How does a small protein grip a site that mixes aromatic rings, charges of both signs and a strand offering backbone hydrogen bonds? That is the problem posed by the putative oxidoreductase MSMEI_2347 from Lactobacillales.

Target sequence: MFPETRHFSAGVVHQINDLVQTQQVVEDGLEVGYRLVDTAQVYGNEQAVGDAIKHSNIPREDIFVTSKIWVDDYGYDATLKAFDETMKKLQLDYLDLYLIHKPYNDYYGTWRAMERLYKEGRMRQQLLERTSS

Starting 68-residue minibinder: QKIVEKEGEVSKDPSLEEVLEKASNALGVDVDDPKTDFSILDMEDNVEVEVYDKEKNITYLLKLRKVQ

Predicted starting complex, target first:
Amino acid sequence: MFPETRHFSAGVVHQINDLVQTQQVVEDGLEVGYRLVDTAQVYGNEQAVGDAIKHSNIPREDIFVTSKIWVDDYGYDATLKAFDETMKKLQLDYLDLYLIHKPYNDYYGTWRAMERLYKEGRMRQQLLERTSS
Amino acid sequence: QKIVEKEGEVSKDPSLEEVLEKASNALGVDVDDPKTDFSILDMEDNVEVEVYDKEKNITYLLKLRKVQ
Repeated sequence: MFPETRHFSAGVVHQINDLVQTQQVVEDGLEVGYRLVDTAQVYGNEQAVGDAIKHSNIPREDIFVTSKIWVDDYGYDATLKAFDETMKKLQLDYLDLYLIHKPYNDYYGTWRAMERLYKEGRMRQQLLERTSS
Repeated sequence: QKIVEKEGEVSKDPSLEEVLEKASNALGVDVDDPKTDFSILDMEDNVEVEVYDKEKNITYLLKLRKVQ
């Protein structure tokens, strides 16, 4: 359903030490009308994305927020812990989409953790992609 | 390009194993083949599976309705 490559993305700014610029870029995008915000654990900028959403004064339900779990935190327990840290940084009560983008390690365990998060109302959708090169 | 659409049913809280088994059976693809590309979108009322068969250039779309 969702476009894979057409969304406002905090991933355009990949460097951790650019967090002030990341916040400004996300705020500017929301100001001009973008409502789909994509980030990831590995980008190191989830806090800046969260700050921008909070400062926007846009109703939370009007913004679609995506993040992604990184392979080092795959597995049932590790995924639950990584999700808590992501949500703390984003300052959100729920995530719209949580993505498993690299099919390495114990991504089956990560899927089970995501099902629990869905049942708890903390995540609305999950997407697993497996692509070969 | 060729697109094949199928429908089926799945548990309300499906394991990844169930989803992949249902997809293999419904689409006739080998999801254990590491060259098989797929995506799985798990939503409230259904699971949507997309499989791309590179050799045949076929895209399979499977919609699995969640049932109890």

The binder's second strand pairs with target Gln126, Leu128 and Arg130, while its first helix meets target Tyr107, Tyr108 and Trp111. All structures and outcomes here are computed, not measured. Each trial edits the parent, the best design so far.

## Trial 1: Helix and strand

Does p.Leu16Gln + p.Asp42Tyr reduce affinity?

Result: Yes, predicted affinity falls sharply. The parent's Leu16 nestles among target Tyr107, Tyr108, Trp111 and Leu128, and its Asp42 hydrogen-bonds to target Gln126. The variant has no reliable placement; either glutamine's polarity or tyrosine's bulk could be responsible.

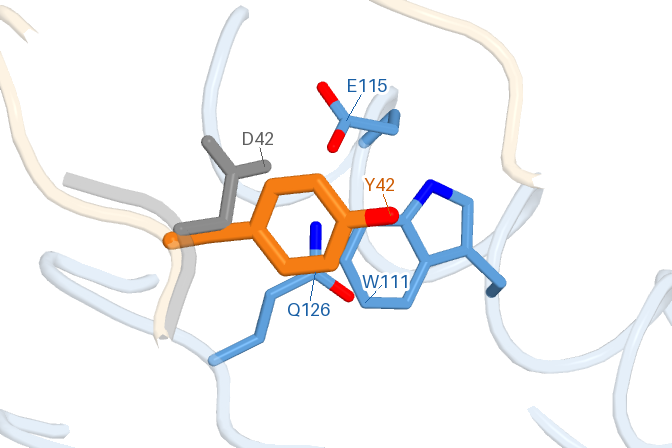
Edit p.Asp42Tyr overlaid on the parent's pose, with the old side chain gray, the new orange, and target Trp111, Glu115 and Gln126 blue. In every panel, a dashed line is a polar contact in that particular model; a bond that most other predictions lack is treated as absent in the text.

## Trial 2: Two glycines

Would adopting p.Asp42Gly + p.Asp45Gly improve our binder?

Result: Yes, a predicted improvement, and both edits carry forward. Binder Gly42 gives up side-chain contacts but keeps its backbone bond to target Gln126 and removes a negative charge near target Glu115. Loop residue Gly45 only grazes target Tyr118. Relieved repulsion is plausible, though neither edit is tested alone.

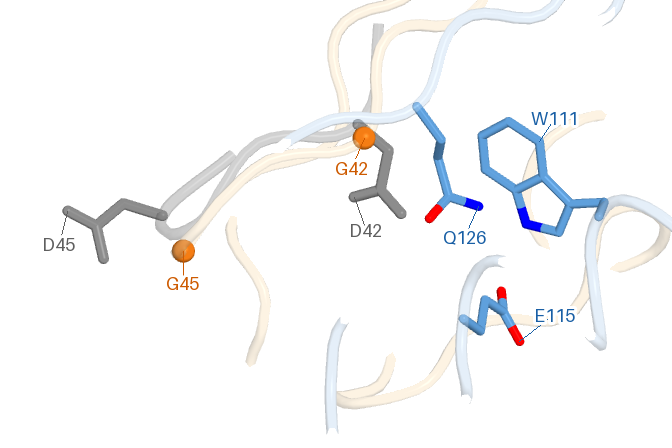
Edits p.Asp42Gly + p.Asp45Gly with target Trp111, Glu115 and Gln126.

## Trial 3: Arginine in the helix

How does p.Leu16Arg + p.Pro34Phe compare with the parent?

Result: It probably underperforms badly. No convincing complex emerges. Arginine brings charge to Leu16's hydrophobic seat, a likely cost, but replacing loop residue Pro34, which skims target Arg130 and Ser132, may also matter.

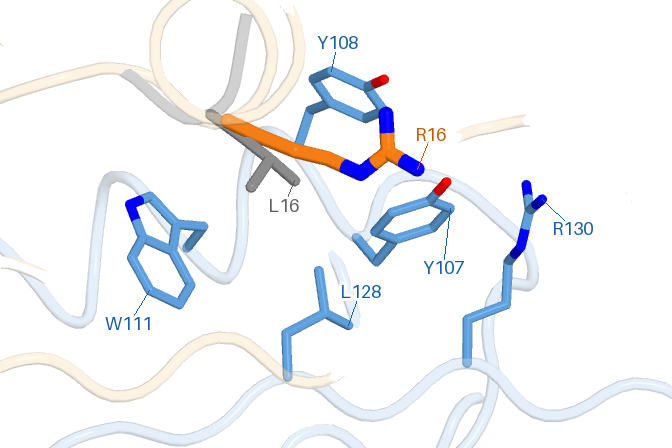
Edit p.Leu16Arg overlaid on the parent's pose, with target Tyr107, Tyr108, Trp111 and Leu128.

## Trial 4: Glutamate in the strand

Is binding increased, decreased or unchanged by p.Ile40Glu?

Result: Greatly decreased, by prediction. The parent's Ile40 rests against target Trp111 and Leu128, and the variant cannot be placed with confidence. Burying a carboxylate there probably strips away its water without supplying a partner charge.

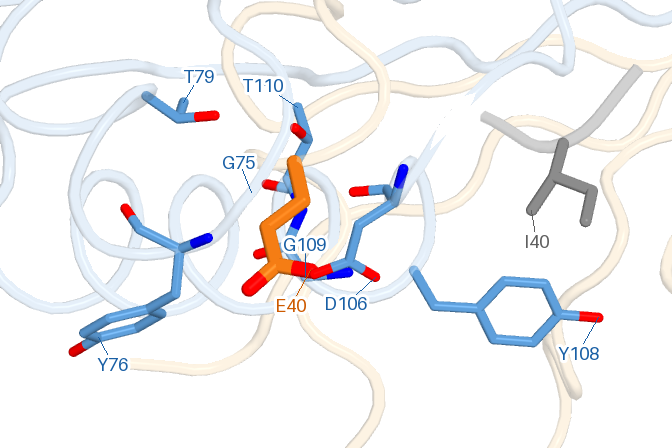
Edit p.Ile40Glu overlaid on the parent's pose, with target Tyr76, Asp106 and Tyr108.

## Trial 5: Serine and isoleucine

If built, would p.Asp37Ser + p.Glu44Ile beat the parent?

Result: Probably not; it is expected to fall short. Binder Ser37 still touches target Thr131 but loses aspartate's hydrogen bonds to target Ser132. Closer contact between loop residue Ile44 and target Tyr118 apparently fails to compensate.

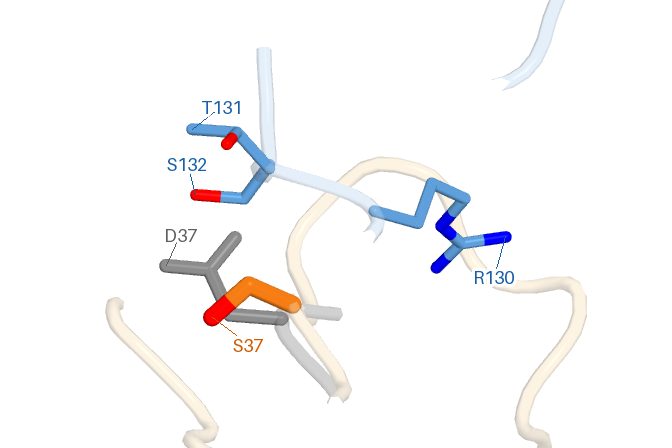
Edit p.Asp37Ser with target Arg130, Thr131 and Ser132.

## Trial 6: Isoleucine and histidine

What is the verdict on p.Val19Ile + p.Leu41His?

Result: Favorable, with stronger predicted binding; both edits join the parent. In the binder's helix, Ile19 reaches target Trp111, where valine makes no lasting contact. In its strand, His41 keeps leucine's contact with target Leu127 and adds a hydrogen bond to target Gln125. Either gain, or both, may count.

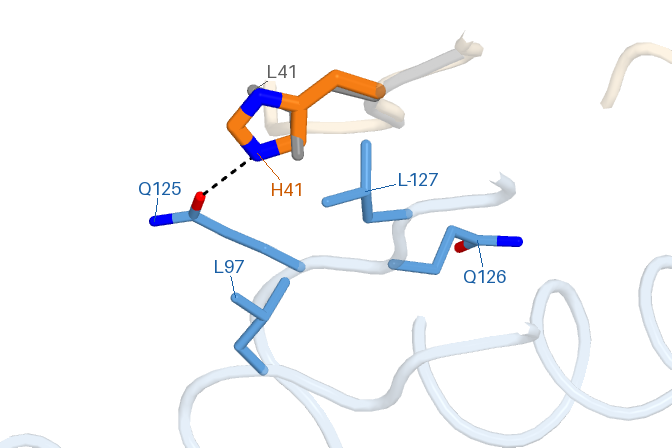
Edit p.Leu41His with target Leu97, Gln125 and Leu127.

## Trial 7: Strand and loop

Does p.Ser39Leu + p.Gly45Pro reduce affinity?

Result: Yes, modelled affinity drops steeply. The parent's Ser39 lies against target Glu129, and its Gly45 brushes target Tyr118. The variant finds no dependable pose. Leucine may suit a charged neighbor poorly, or proline may strain the loop.

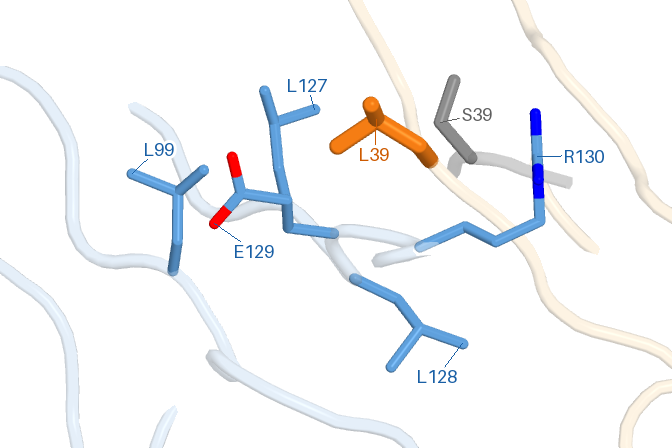
Edit p.Ser39Leu with target Leu127, Glu129 and Arg130.

## Trial 8: Entering the strand

Would switching to p.Pro34Ala + p.Thr36Ile help?

Result: No, a predicted setback. Binder Ile36 preserves the backbone hydrogen bond to target Arg130, while Ala34 loses only a glancing touch with it. These contacts do not explain the decline.

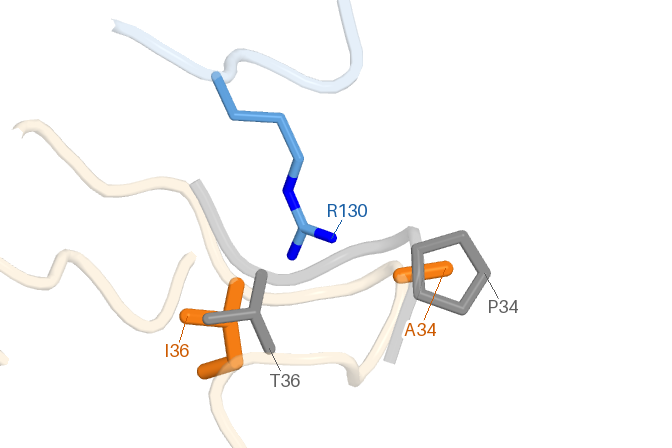
Edits p.Pro34Ala + p.Thr36Ile with target Arg130.

## Trial 9: Methionine and glutamine

How does p.Ile40Met + p.Lys66Gln measure up?

Result: It probably trails the parent by far. Binder Met40 retains contact with target Trp111 and Leu128, and Gln66, on the fourth strand, loses only a faint touch with target Tyr118. The contacts leave this unexplained; perhaps branched isoleucine steadies the strand better.

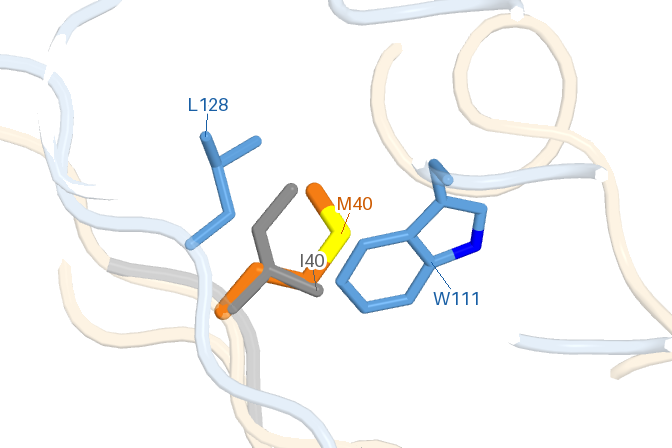
Edit p.Ile40Met with target Trp111 and Leu128.

## Trial 10: Ring to acid

Does predicted binding rise, fall or hold with p.Phe38Asp?

Result: It rises, and the edit is kept. Binder Asp38 retains phenylalanine's packing and backbone pairing with target Arg130 and adds a salt bridge. That arginine also gains a salt bridge from binder Asp32 and contact with Leu20, while losing backbone bonds from binder Asp33 and Thr36. Charge pairing likely drives the gain.

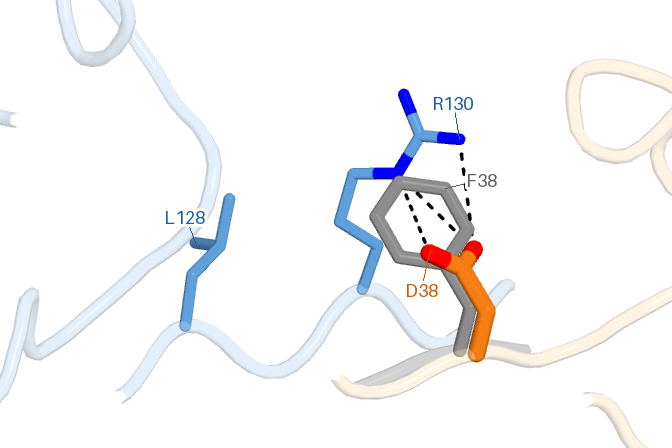
Edit p.Phe38Asp with target Leu128 and Arg130.

## Trial 11: Tyrosine and proline

Would a binder carrying p.Asp38Tyr + p.Glu44Pro outdo the parent?

Result: Probably not; it is predicted to bind less well. Binder Tyr38 still lies against target Arg130, but both salt bridges to that arginine vanish. This plausibly outweighs the closer contact of loop residue Pro44 with target Tyr118.

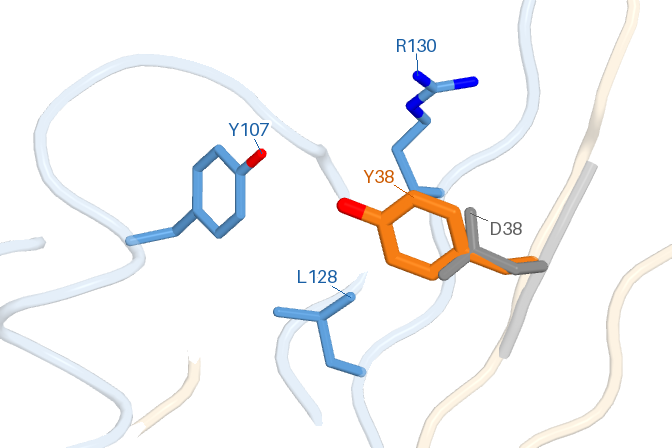
Edit p.Asp38Tyr with target Tyr107, Leu128 and Arg130.

## Trial 12: Two rings

What is the call on p.Leu16Phe + p.Asp38His?

Result: Unfavorable, with much weaker computed binding. No trustworthy arrangement appears. Phenylalanine may crowd the target aromatics around binder Leu16, and histidine lacks the negative charge that pairs with target Arg130.

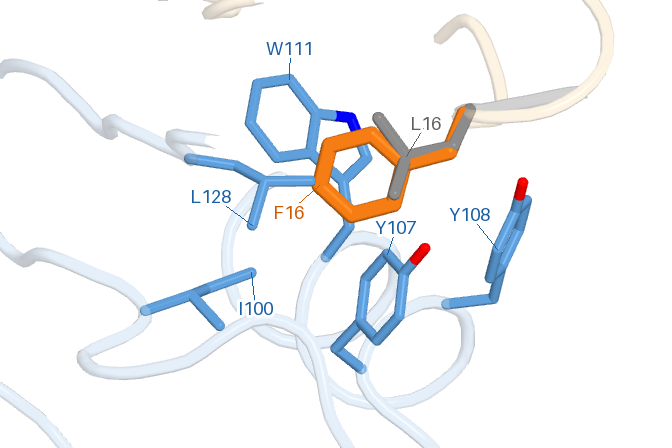
Edit p.Leu16Phe overlaid on the parent's pose, with target Tyr107, Tyr108 and Trp111.

## Trial 13: Leucine and proline

Does p.His41Leu + p.Glu44Pro lower affinity?

Result: Yes, the predicted loss is large. Leucine cannot make His41's hydrogen bond to target Gln125, and the binder's placement becomes uncertain. Yet Leu41 and Pro44 each appear in earlier designs that dock, so the combination may be at fault.

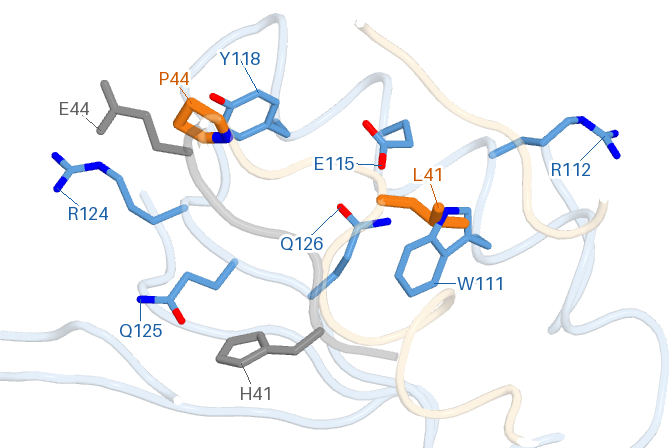
Edits p.His41Leu + p.Glu44Pro overlaid on the parent's pose, with target Tyr118, Arg124 and Gln125.

## Trial 14: Larger strand residues

Would trading the parent for p.Ile40Phe + p.Gly42Leu be progress?

Result: No, a major predicted setback. Binder Leu42 gains packing against target Trp111, Tyr118 and Gln126, but Trp111 loses its contact with binder position 40 and its hydrogen bond from binder Pro14. The added bulk seems to disturb the fit around this tryptophan.

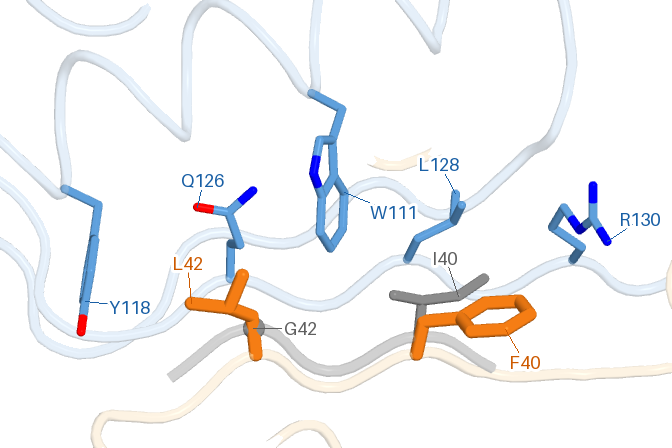
Edits p.Ile40Phe + p.Gly42Leu with target Trp111, Tyr118, Gln126 and Leu128.

## Trial 15: Acid to base

How does p.Asp38Lys fare against the parent?

Result: It probably does far worse. Binder Lys38 keeps the backbone pairing but sets a positive charge beside target Arg130, and both salt bridges disappear. Repulsion likely replaces attraction.

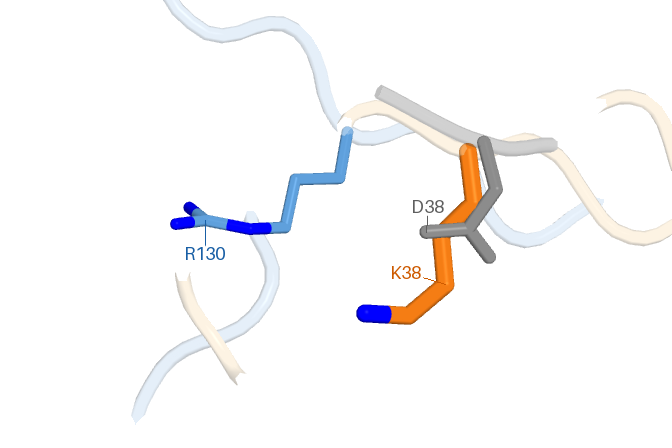
Edit p.Asp38Lys with target Arg130.

## Trial 16: Replacing two acids

Is binding raised, lowered or unaffected by p.Asp37Tyr + p.Glu50Ile?

Result: Predicted binding is much lower. The variant has no clear pose. Tyrosine may break Asp37's hydrogen bond to the backbone of target Ser132. Binder Glu50, on the third strand, has no consistent target contact but could matter to the fold.

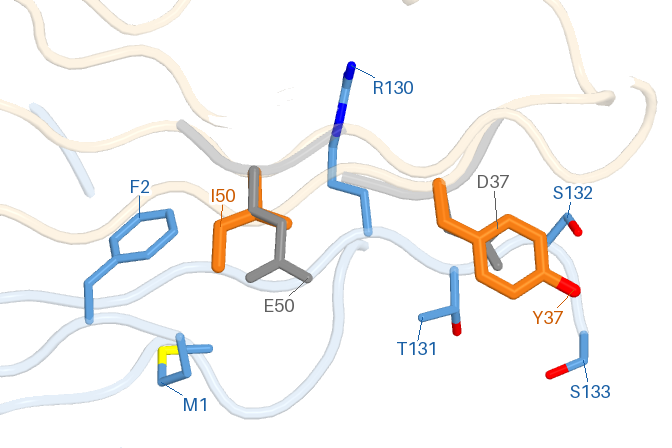
Edits p.Asp37Tyr + p.Glu50Ile overlaid on the parent's pose, with target Arg130, Thr131 and Ser132.

## Trial 17: Acid to amide

If made, would p.Asp38Gln surpass the parent?

Result: Probably not; weaker binding is expected. Binder Gln38 keeps packing and backbone pairing with target Arg130 but forms no salt bridge, and binder Ser39 loses contact with target Glu129. The penalty is milder than lysine's, consistent with a role for charge.

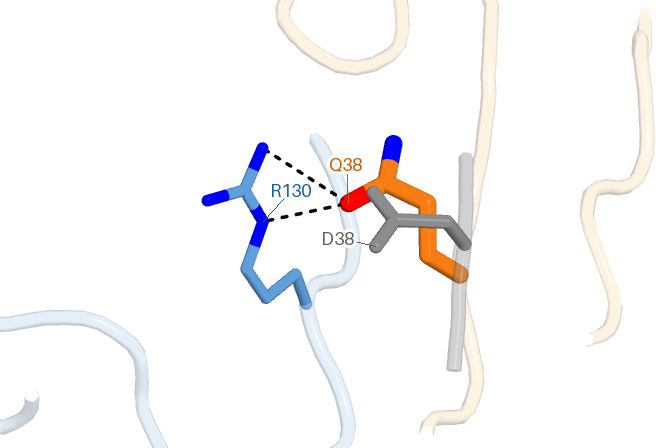
Edit p.Asp38Gln with target Arg130.

## Trial 18: Asparagine and tyrosine

What verdict does p.Ile19Asn + p.Asp37Tyr earn?

Result: Unfavorable, with far weaker predicted binding. No credible complex forms. Polar asparagine probably substitutes poorly for Ile19 against target Trp111, and tyrosine again removes the aspartate bonded to target Ser132. Their effects cannot be separated.

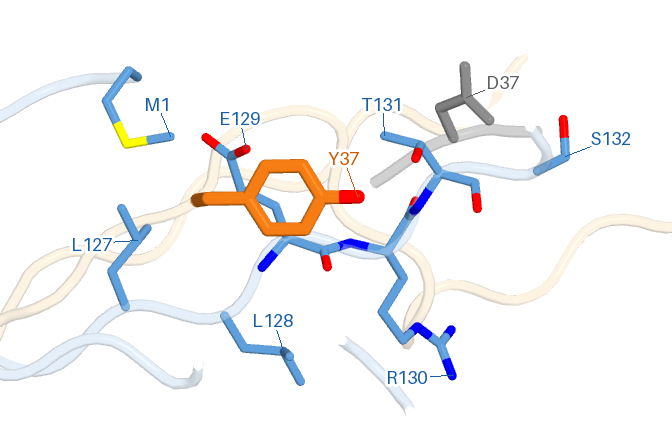
Edit p.Asp37Tyr overlaid on the parent's pose, with target Glu129, Arg130, Thr131 and Ser132.

## What the target asks of a binder

The best design comes from trial 10 and carries p.Val19Ile + p.Phe38Asp + p.Leu41His + p.Asp42Gly + p.Asp45Gly. It is predicted to bind far better than the start, with a confidently modelled interface.

Final sequence: QKIVEKEGEVSKDPSLEEILEKASNALGVDVDDPKTDDSIHGMEGNVEVEVYDKEKNITYLLKLRKVQ

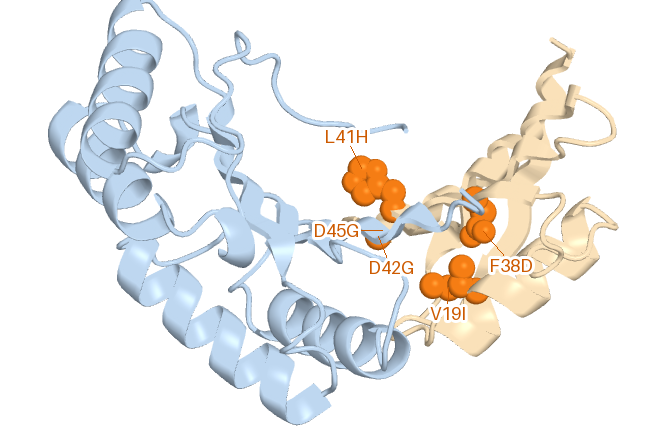
The final complex, with the target pale blue, the binder pale orange and side chains changed from the start as orange spheres.

The predictions favor a binder strand whose positions 38, 40 and 42 pair with the backbone of target Arg130, Leu128 and Gln126. Around target Trp111 they favor medium-sized aliphatic side chains: binder Leu16, Ile19 and Ile40. At position 38 they favor aspartate, which complements target Arg130. Single edits support the choices at 38 and 40; the rest depend on paired edits, including binder Asp37 and His41 as hydrogen-bond partners for target Ser132 and Gln125, and small, uncharged Gly42 in place of an acid near target Glu115.

They disfavor an acid at binder position 40, a positive charge at 38 and, less certainly, polar or bulkier residues in the hydrophobic cluster. Extra contacts alone do not ensure stronger predicted binding: shape and charge must suit the neighbors.